Researcher: The target is a MarR family transcriptional regulator: MSTTGATGRPSGSTAEQQTGRAPDERPVGYWLKLVDRLIDQSFDDVFHRTGLTRRHWQVLNMIRDGVGDATTVDSVLSPFTAVGGSGPAGQAAGVSAEIADLQARGWVTQVGARWEVTVAGQHAYHDLLDAVSVSREQLAEGISREQYEQTIATLEQMARNLGWSPGR

The starting binder is a nanobody: QLQLVESGGGLVQAGGSMRLSCAASGQRFFIAIGWHRQAPGKQRELVAKIEGGSTNYDDSVKGRFTISRDNTKNTVYLQMNSLKVEDTAVYYCAAKDGFFPLFPTYWGQGTQVTVSS

Folding the sequences together gives this model.
Amino acid sequence: MSTTGATGRPSGSTAEQQTGRAPDERPVGYWLKLVDRLIDQSFDDVFHRTGLTRRHWQVLNMIRDGVGDATTVDSVLSPFTAVGGSGPAGQAAGVSAEIADLQARGWVTQVGARWEVTVAGQHAYHDLLDAVSVSREQLAEGISREQYEQTIATLEQMARNLGWSPGR
Amino acid sequence: QLQLVESGGGLVQAGGSMRLSCAASGQRFFIAIGWHRQAPGKQRELVAKIEGGSTNYDDSVKGRFTISRDNTKNTVYLQMNSLKVEDTAVYYCAAKDGFFPLFPTYWGQGTQVTVSS
């Protein structure tokens, strides 16, 4: 994280400056990688404080969204976690450990053939959602709907130029 | 906190029409927003959604239901025509926020649609 205060220019980028490199002139790939990393860090900090992982959060959301069939939940995060189901090499397909941990915390329970979020789980979910929402509001600060939509359209066009197509 | 508020439900005769509205609070950027329904004794199911500028409909409602969005009012609509008794359900607005990489779904409280014969 560089600080730049050596000039009166509209650049916050001048310490050390001193040399003429301004961060704002970095290529698009730098910014994509940086923003992605900062987003991950911001949300991981929330989960770290509570002893949870993103996988726990993903499982809770799936069950809360109604994907709670017990046999399906054991296997479904493969498609959800590994967008594409079998993508990441060496990744475990199931989420048995995360489900067991959530159950041990009293947050989910099996009712018949389905997992459901308990009353305690609903409360914990809302606390987690409140915490991650702080990071979301910080991320979105100062961004208009038009800016957001143009950003997505630009990224989608780049993906199409590189061979991605919707619907596959 | 994001709130989704549904309105427009009620009683309607078979063959009739009804429009549901879902208003989202605050400045929001959804990657997906749409409608689910839950009939008595059944699981909640997707009815219609807008995702990435594309629409998707459950086969049972294609040609009868139309989803649309008014970004100036932060509102999504479900126009339901040629209603059938089997369309009776609680209808829920649901959205996924574009800034959350972990995809929490926000759910409204639901609005009852009852189709009488």
């Amino acid at each position: 994280m560089s600080t730049t205060g050596a000039t009166g220019r509209p650049s916050g980028s001048t310490a050390e400056q001193q040399t003429g490199r301004a961060p704002d002139e970095r290529p698009v790939g730098y910014w994509l990688k940086l923003v992605d990393r900062l987003i991950d860090q911001s949300f991981d900090d929330v989960f770290h404080r509570t002893g949870l992982t993103r996988r726990h959060w993903q499982v809770l959301n799936m069950i809360r969204d109604g994907v709670g069939d017990a046999t399906t939940v054991d296997s479904v995060l493969s498609p959800f976690t590994a967008v594409g189901g079998s993508g990441p090499a060496g990744q475990a397909a199931g989420v048995s450990a995360e489900i067991a941990d959530l159950q041990a915390r009293g947050w989910v329970t099996q009712v018949g053939a389905r997992w459901e979020v308990t009353v305690a789980g609903q409360h914990a979910y809302h606390d987690l959602l409140d915490a991650v929402s702080v990071s979301r509001e910080q991320l979105a600060e100062g961004i208009s709907r038009e800016q957001y939509e143009q950003t997505i359209a630009t990224l989608e066009q780049m993906a199409r130029n590189l061979g991605w197509s919707p619907g596959r | 906190q994001l709130q989704l508020v549904e309105s427009g439900g009620g009683l309607v005769q078979a063959g009739g029409s009804m429009r549901l509205s879902c208003a989202a609070s605050g400045q929001r950027f959804f990657i997906a927003i749409g409608w689910h329904r839950q009939a008595p004794g059944k699981q909640r199911e997707l009815v219609a959604k807008i995702e990435g500028g594309s629409t998707n409909y459950d086969d049972s409602v294609k040609g009868r239901f139309t989803i649309s969005r008014d970004n100036t009012k932060n509102t999504v609509y479900l126009q339901m025509n040629s209603l059938k008794v089997e369309d009776t359900a609680v209808y829920y607005c649901a959205a996924k926020d574009g800034f959350f990489p972990l995809f929490p779904t926000y759910w409204g409280q639901g609005t009852q649609v009852t189709v009488s014969s």

Where does it sit?

Modeller: Numbering each chain sequentially, without an antibody scheme, CDR3 lies against target helices bearing Phe43, Arg54, Trp57, Asp65, Leu129 and Arg136. CDR1 reaches the target's loop around Ile143 and the nearby Arg145 and Tyr148. All structures and effects of sequence changes here are inferred from computer predictions, not measured.

Researcher: Binder Arg28 pairs with target Glu137, sits near Arg136 and hydrogen-bonds through its backbone to Arg145, while Pro101 touches target Ile39. Hypothetically, would p.Arg28Glu + p.Pro101Trp make binding worse or better?

Modeller: Neither, by prediction. Glu28 forms a salt bridge with target Arg145 and Trp101 meets target Gln58, but packing against target Trp57 and Asp65 is reduced elsewhere. Gains and losses may cancel. The start remains the working design.

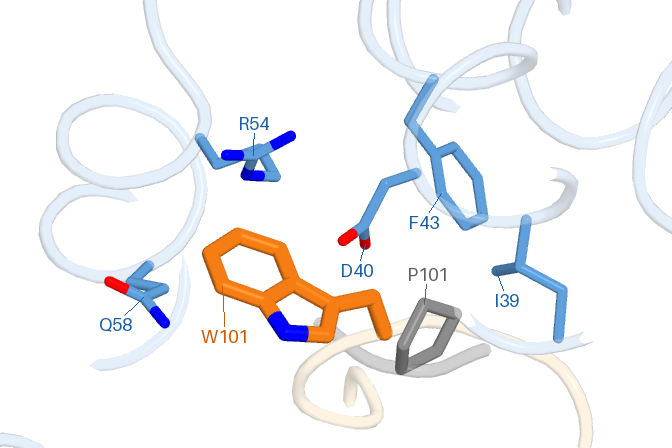
The p.Pro101Trp replacement, old side chain gray and new orange, with target residues including Ile39 and Gln58 in blue. These views use one predicted model apiece and draw its polar contacts as dashes; the discussion ignores those that don't recur across predictions.

Researcher: Binder Asp97 rests against target Arg136 in a salt bridge. Does p.Asp97Tyr weaken binding?

Modeller: Yes, predicted binding falls sharply. Tyrosine cannot be placed reliably, but losing the negative charge opposite arginine is a plausible cause.

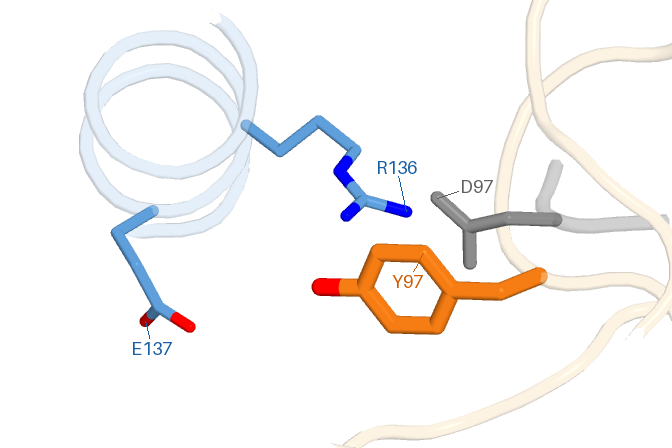
The p.Asp97Tyr replacement with target Arg136 and Glu137.

Researcher: Binder Leu102 touches target Phe43, Arg54 and Trp57. Would you expect p.Leu102Phe to destabilise the complex?

Modeller: No, predicted stability stays about the same. Phenylalanine trades target Phe43 for Gln58 and adds a backbone hydrogen bond to Trp57, apparently an even exchange. Leucine stays.

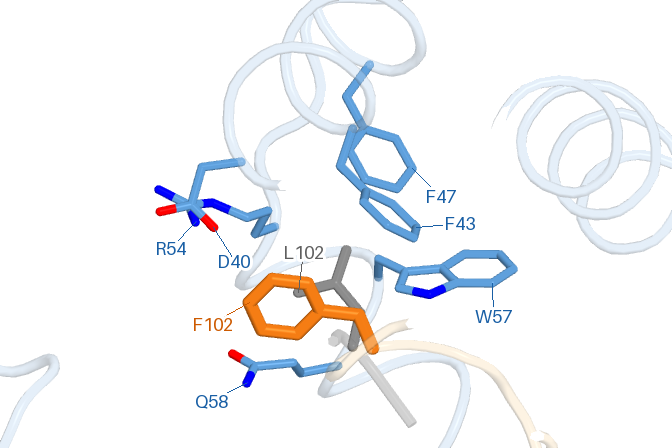
The p.Leu102Phe replacement with target Phe43, Arg54, Trp57 and Gln58.

Researcher: Binder Tyr106 lies against target Leu129. How's binding affected by p.Tyr106His?

Modeller: Very negatively, in the prediction. There is no dependable geometry for histidine, though its smaller, more polar ring may cover leucine poorly.

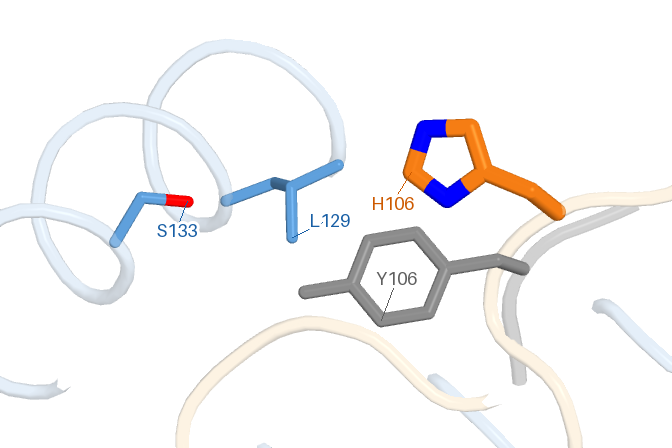
The p.Tyr106His replacement with target Leu129 and Ser133.

Researcher: Binder Phe99 contacts target Arg136, Leu139, Ala140, Ile143 and Tyr148, and Leu102 still meets target Phe43, Arg54 and Trp57. What's the verdict on p.Phe99Leu + p.Leu102Pro?

Modeller: Unfavorable: weaker predicted binding. The placement of both residues is uncertain. Proline may constrain CDR3 awkwardly, but this step cannot separate the replacements.

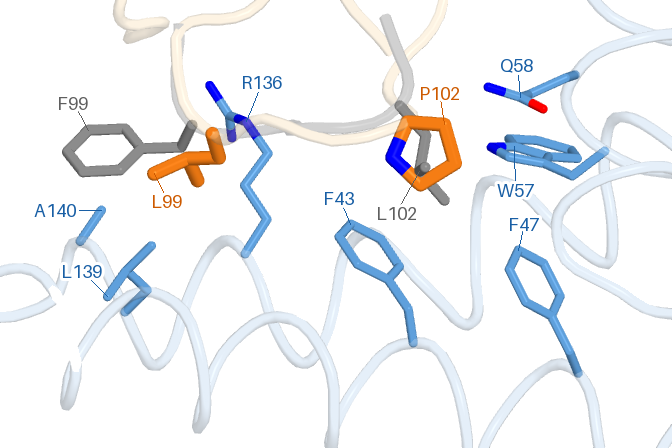
The p.Phe99Leu + p.Leu102Pro pair with target Phe43, Trp57, Arg136 and Leu139.

Researcher: Binder Pro104 sits against target Trp57. What does p.Pro104Val do to binding?

Modeller: It is predicted to strengthen it, and Val104 enters the working design. Valine touches the same tryptophan, and binder Arg69 now approaches the like-charged target Arg145, so contacts don't explain the gain. Releasing proline's backbone constraint may help.

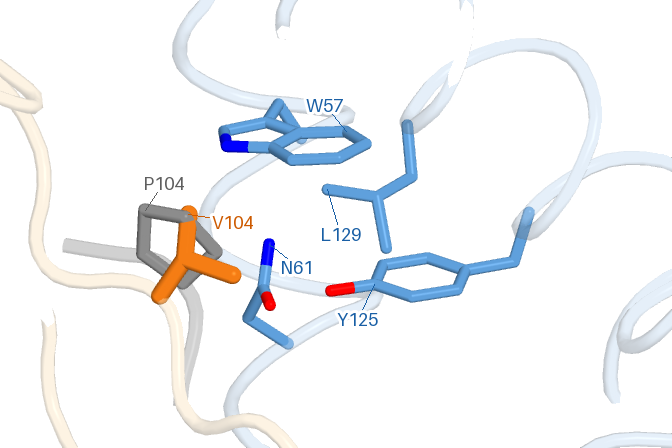
The p.Pro104Val replacement with target Trp57, Asn61, Tyr125 and Leu129.

Researcher: With Val104 now on target Trp57, would p.Val104Ile hypothetically make binding worse or better?

Modeller: Worse, as modelled. Isoleucine keeps Trp57 and reaches target Leu129, but binder Leu102 loses target Arg54. The extra bulk may nudge the loop aside, and valine stays.

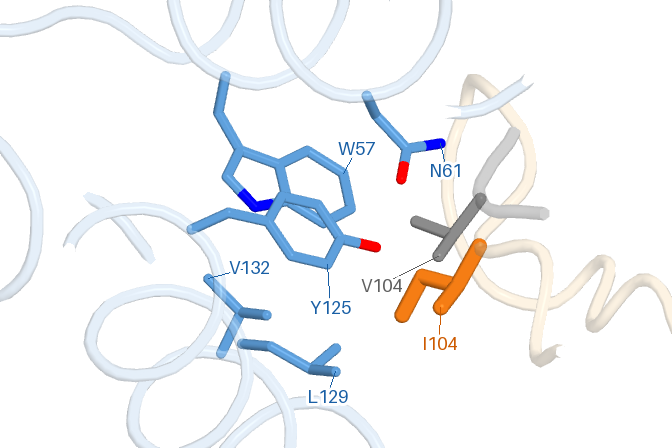
The p.Val104Ile replacement with target Trp57, Leu129 and Val132.

Researcher: Binder Asp97 still pairs with target Arg136. With Val104 present, does p.Asp97Tyr weaken binding?

Modeller: Yes, the computed loss is again large. Tyrosine's position remains unclear, but the same result in both backgrounds suggests the salt bridge matters.

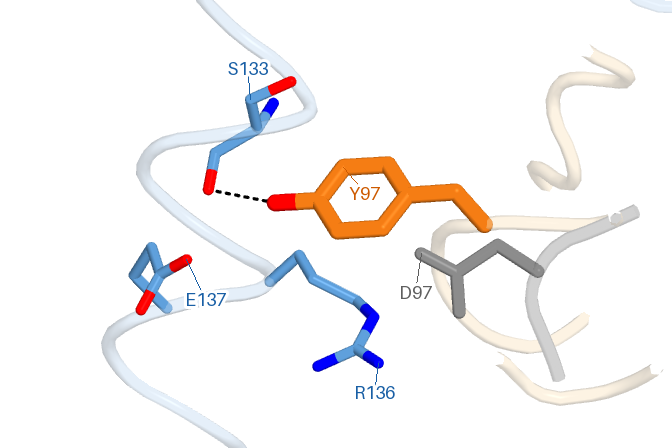
The p.Asp97Tyr replacement with target Ser133, Arg136 and Glu137.

Researcher: In the working design, Leu102 touches target Arg54 and Trp57. Would you expect p.Leu102Ile to destabilise the complex?

Modeller: No, the prediction is a more stable complex, so Ile102 is kept. It meets target Trp57, Gln58 and Asn61, while binder Ile31 gains target Tyr148. Branching nearer the backbone may fit this helix better than leucine or phenylalanine does.

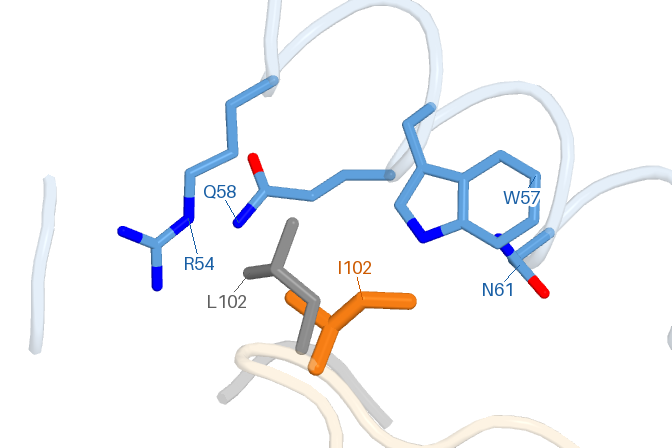
The p.Leu102Ile replacement with target Arg54, Trp57, Gln58 and Asn61.

Researcher: So binder Ile31 touches target Tyr148, and Pro101 now lies against target Ile39, Phe43 and Arg54. How's binding affected by p.Ile31Asp + p.Pro101Gly?

Modeller: Positively, by prediction, and both join the working design. Asp31 keeps the Tyr148 contact and adds a hydrogen bond to it, while the Gly101 backbone bonds to target Arg54. Binder Arg28 leaves target Arg136 and Glu137 for the backbone of Ala140 and Ile143. New hydrogen bonds and less charge repulsion could explain the gain, but neither replacement can be credited alone.

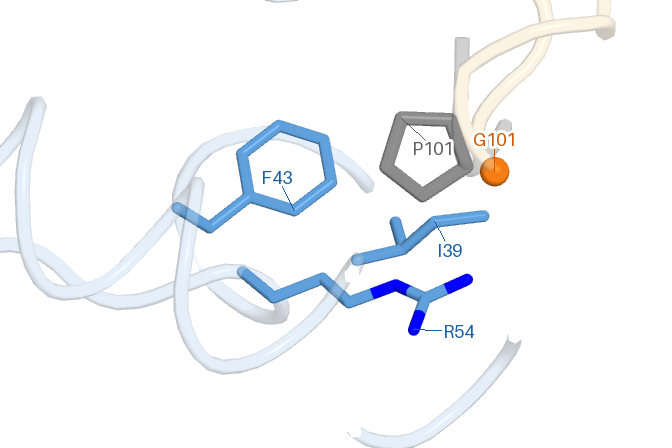
The p.Pro101Gly replacement with target Ile39, Phe43 and Arg54.

Researcher: Binder Phe99 retains target Arg136, Leu139, Ala140, Ile143 and Tyr148. What's the verdict on p.Phe99Leu by itself?

Modeller: Indifferent: no real change in predicted binding, so Phe99 stays. Leucine keeps all those partners except Ile143, which seems sufficient. That casts suspicion on Pro102 in the earlier pair, although the background differed.

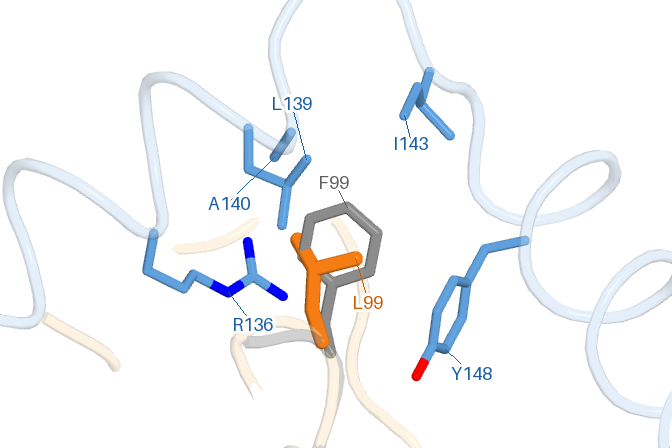
The p.Phe99Leu replacement with target Arg136, Leu139, Ala140, Ile143 and Tyr148.

Researcher: Binder Thr105 hydrogen-bonds to target Asp65 and, through its backbone, to target Arg64. What does p.Thr105Trp do?

Modeller: It greatly weakens modelled binding. The backbone bond survives, but tryptophan merely leans on Asp65, and binder Phe29, Phe99 and Phe100 lose some packing. A small hydroxyl probably suits that carboxylate better than a bulky ring.

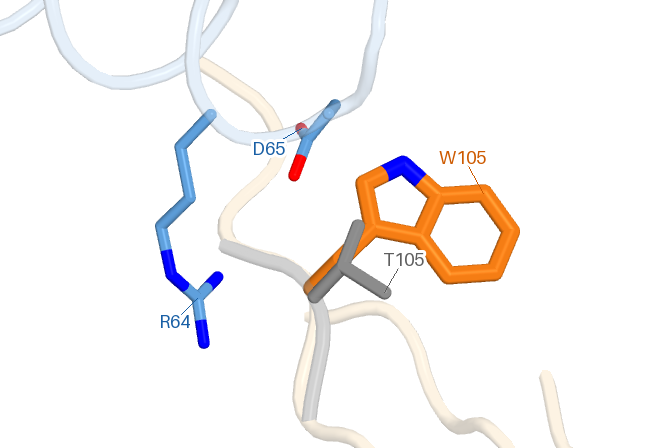
The p.Thr105Trp replacement with target Arg64 and Asp65.

Researcher: Binder Gln27 touches target Arg136, and Arg28 bonds to the target backbone at Ala140 and Ile143. Would p.Gln27Glu + p.Arg28Leu make binding worse or better?

Modeller: Much worse, the prediction says. Glu27 gains a salt bridge with target Arg145, but Leu28 only grazes that residue, and binder Phe29 loses its hold on target Arg136 and Ile143. Leucine cannot replace arginine's side-chain hydrogen bonds, a possible cause, though the two effects aren't separated.

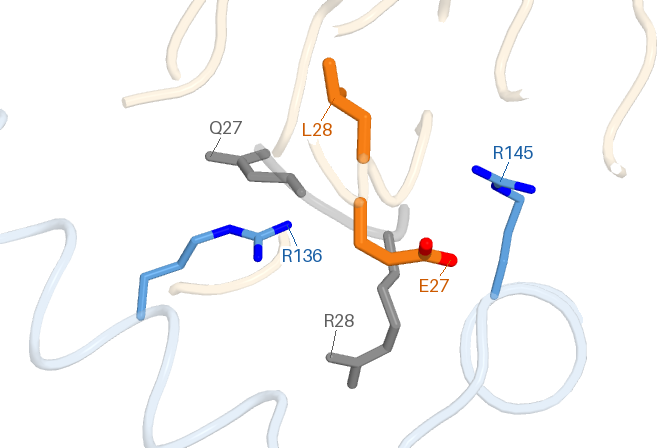
The p.Gln27Glu + p.Arg28Leu pair with target Arg136 and Arg145, the old binder overlaid on the new pose.

Researcher: Binder Gly26 brushes target Glu137. Phe29 bonds through its backbone to target Arg136 and nestles among Ala140, Ile143, Ser144, Arg145 and Tyr148. Does p.Gly26Lys + p.Phe29Tyr weaken binding?

Modeller: Yes, severely in the prediction, and the binder shifts. Lys26 pairs with Glu137, Tyr29 lies against target Tyr148, Glu149 and Ile152, and binder Arg28 loses its bonds to the target backbone. The new salt bridge apparently cannot repay leaving the target's loop.

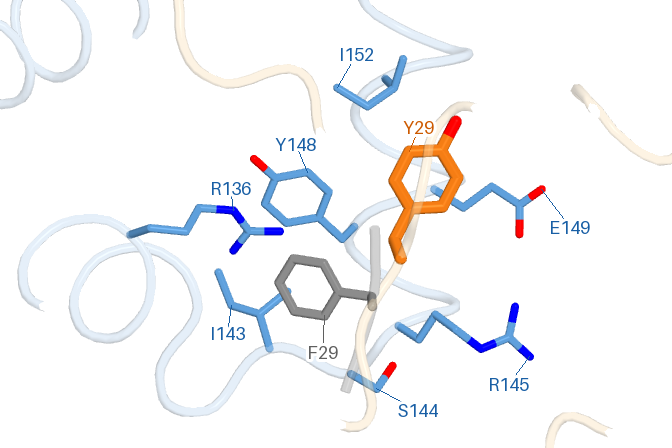
The p.Phe29Tyr replacement with target Ile143, Tyr148, Glu149 and Ile152.

Researcher: Returning to binder Phe99, on the target patch from Arg136 to Tyr148, would you expect p.Phe99Val to destabilise the complex?

Modeller: No, computed stability is about level. Valine retains only target Arg136 and Tyr148, suggesting the ring's other contacts are dispensable. The working design is unchanged.

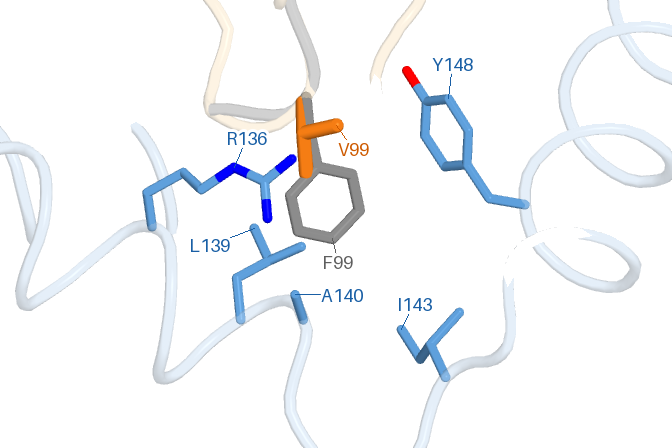
The p.Phe99Val replacement with target Arg136, Leu139 and Tyr148.

Researcher: From that same phenylalanine and patch, how's binding affected by p.Phe99Thr?

Modeller: It isn't, really, as modelled. Threonine touches target Arg136 and Tyr148 and hydrogen-bonds to the arginine, so even a small polar residue seems acceptable. Phe99 remains.

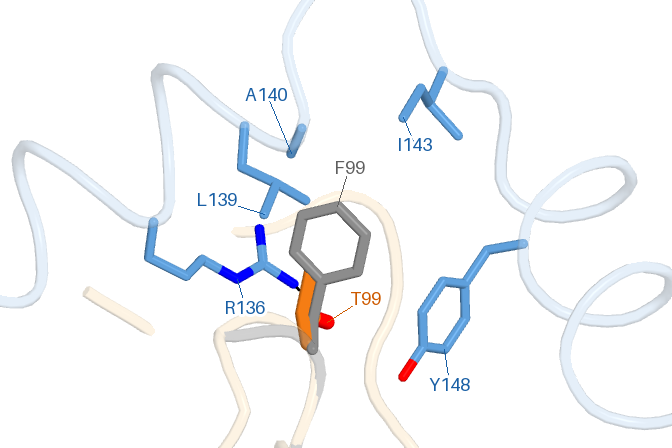
The p.Phe99Thr replacement with target Arg136, Ala140 and Tyr148.

Researcher: Binder Gly26 has just its glancing contact with target Glu137. What's the verdict on p.Gly26Lys alone?

Modeller: Unfavorable: weaker expected binding. Lysine finds no lasting partner, and binder Arg28 again abandons the target backbone for the like-charged Arg136. Glycine may permit the turn that positions Arg28. The earlier pair fared worse, suggesting Tyr29 added its own cost.

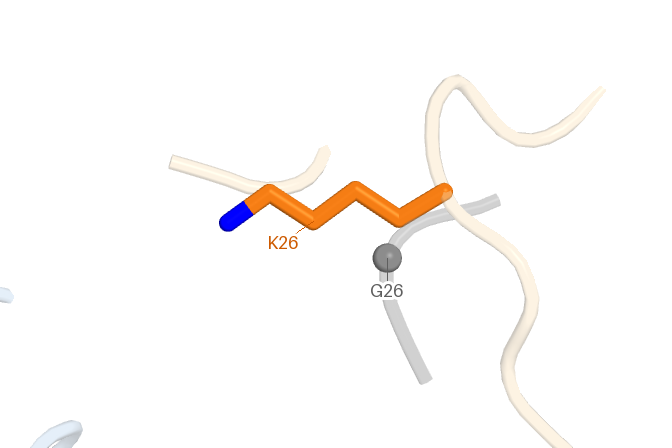
The p.Gly26Lys replacement, with no target residue close enough to draw.

Researcher: Binder Phe99 covers its patch around target Leu139, and the Gly101 backbone bonds to target Arg54. What does p.Phe99Ile + p.Gly101Pro do?

Modeller: It weakens predicted binding greatly. Ile99 touches target Arg136, Leu139 and Tyr148. Pro101 meets target Ile39, Phe43 and Phe47 without the Arg54 bond, and binder Arg28 loses its bonds to the target backbone. Given the tolerance at position 99, proline is the likelier cause, though it isn't isolated.

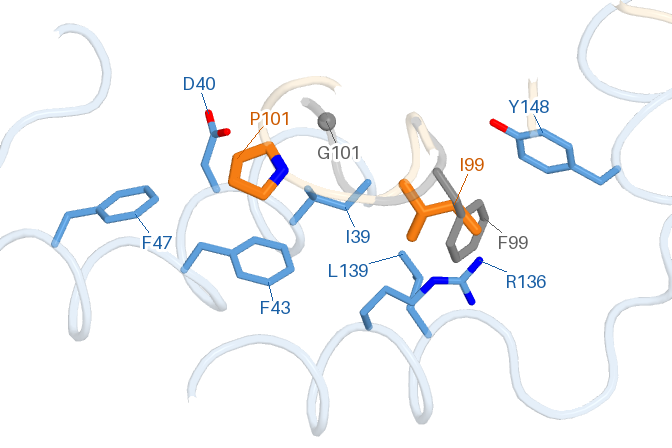
The p.Phe99Ile + p.Gly101Pro pair with target Ile39, Phe43, Phe47, Arg136 and Tyr148.

Researcher: Which variant ranks highest overall?

Modeller: The one carrying p.Ile31Asp + p.Pro101Gly + p.Leu102Ile + p.Pro104Val, which has a confidently modelled interface and far better predicted binding than the start: QLQLVESGGGLVQAGGSMRLSCAASGQRFFDAIGWHRQAPGKQRELVAKIEGGSTNYDDSVKGRFTISRDNTKNTVYLQMNSLKVEDTAVYYCAAKDGFFGIFVTYWGQGTQVTVSS

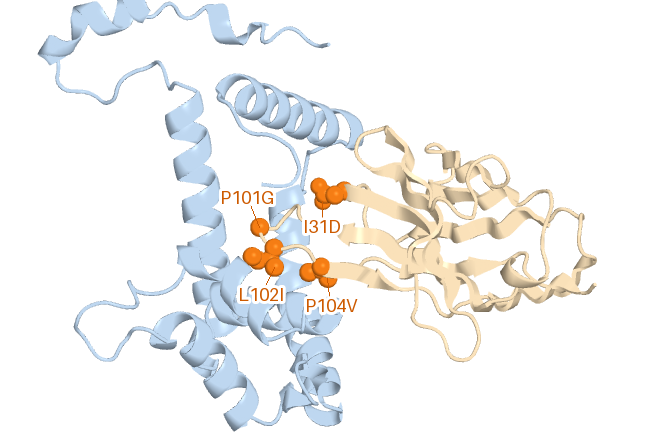
The whole complex, target pale blue and binder pale orange, with side chains that differ from the start as orange spheres.

Researcher: What does this target want from a binder?

Modeller: In CDR3, the predictions favor a negative charge at 97 facing target Arg136, a small hydrogen-bonding threonine at 105 facing target Asp65, and tyrosine at 106 over target Leu129. Around target Trp57 they favor branched hydrophobic residues of particular sizes: isoleucine at 102 and valine at 104. Binder Phe100 packs broadly between target helices, though it is never varied, while position 99 accepts smaller residues despite its extensive contacts.

In CDR1, they favor keeping Gly26, Gln27, Arg28 and Phe29, with the latter two holding the target's Ile143 loop. Binder Asp31 and Gly101 are favored as a pair, hydrogen-bonding to target Tyr148 and Arg54.

They argue against lysine at 26, tyrosine at 97, isoleucine at 104, tryptophan at 105 and histidine at 106, and more tentatively against tyrosine at 29 and proline at 101 or 102. They also discourage gaining a CDR1 salt bridge at the expense of the hydrogen bonds and packing on the target's loop.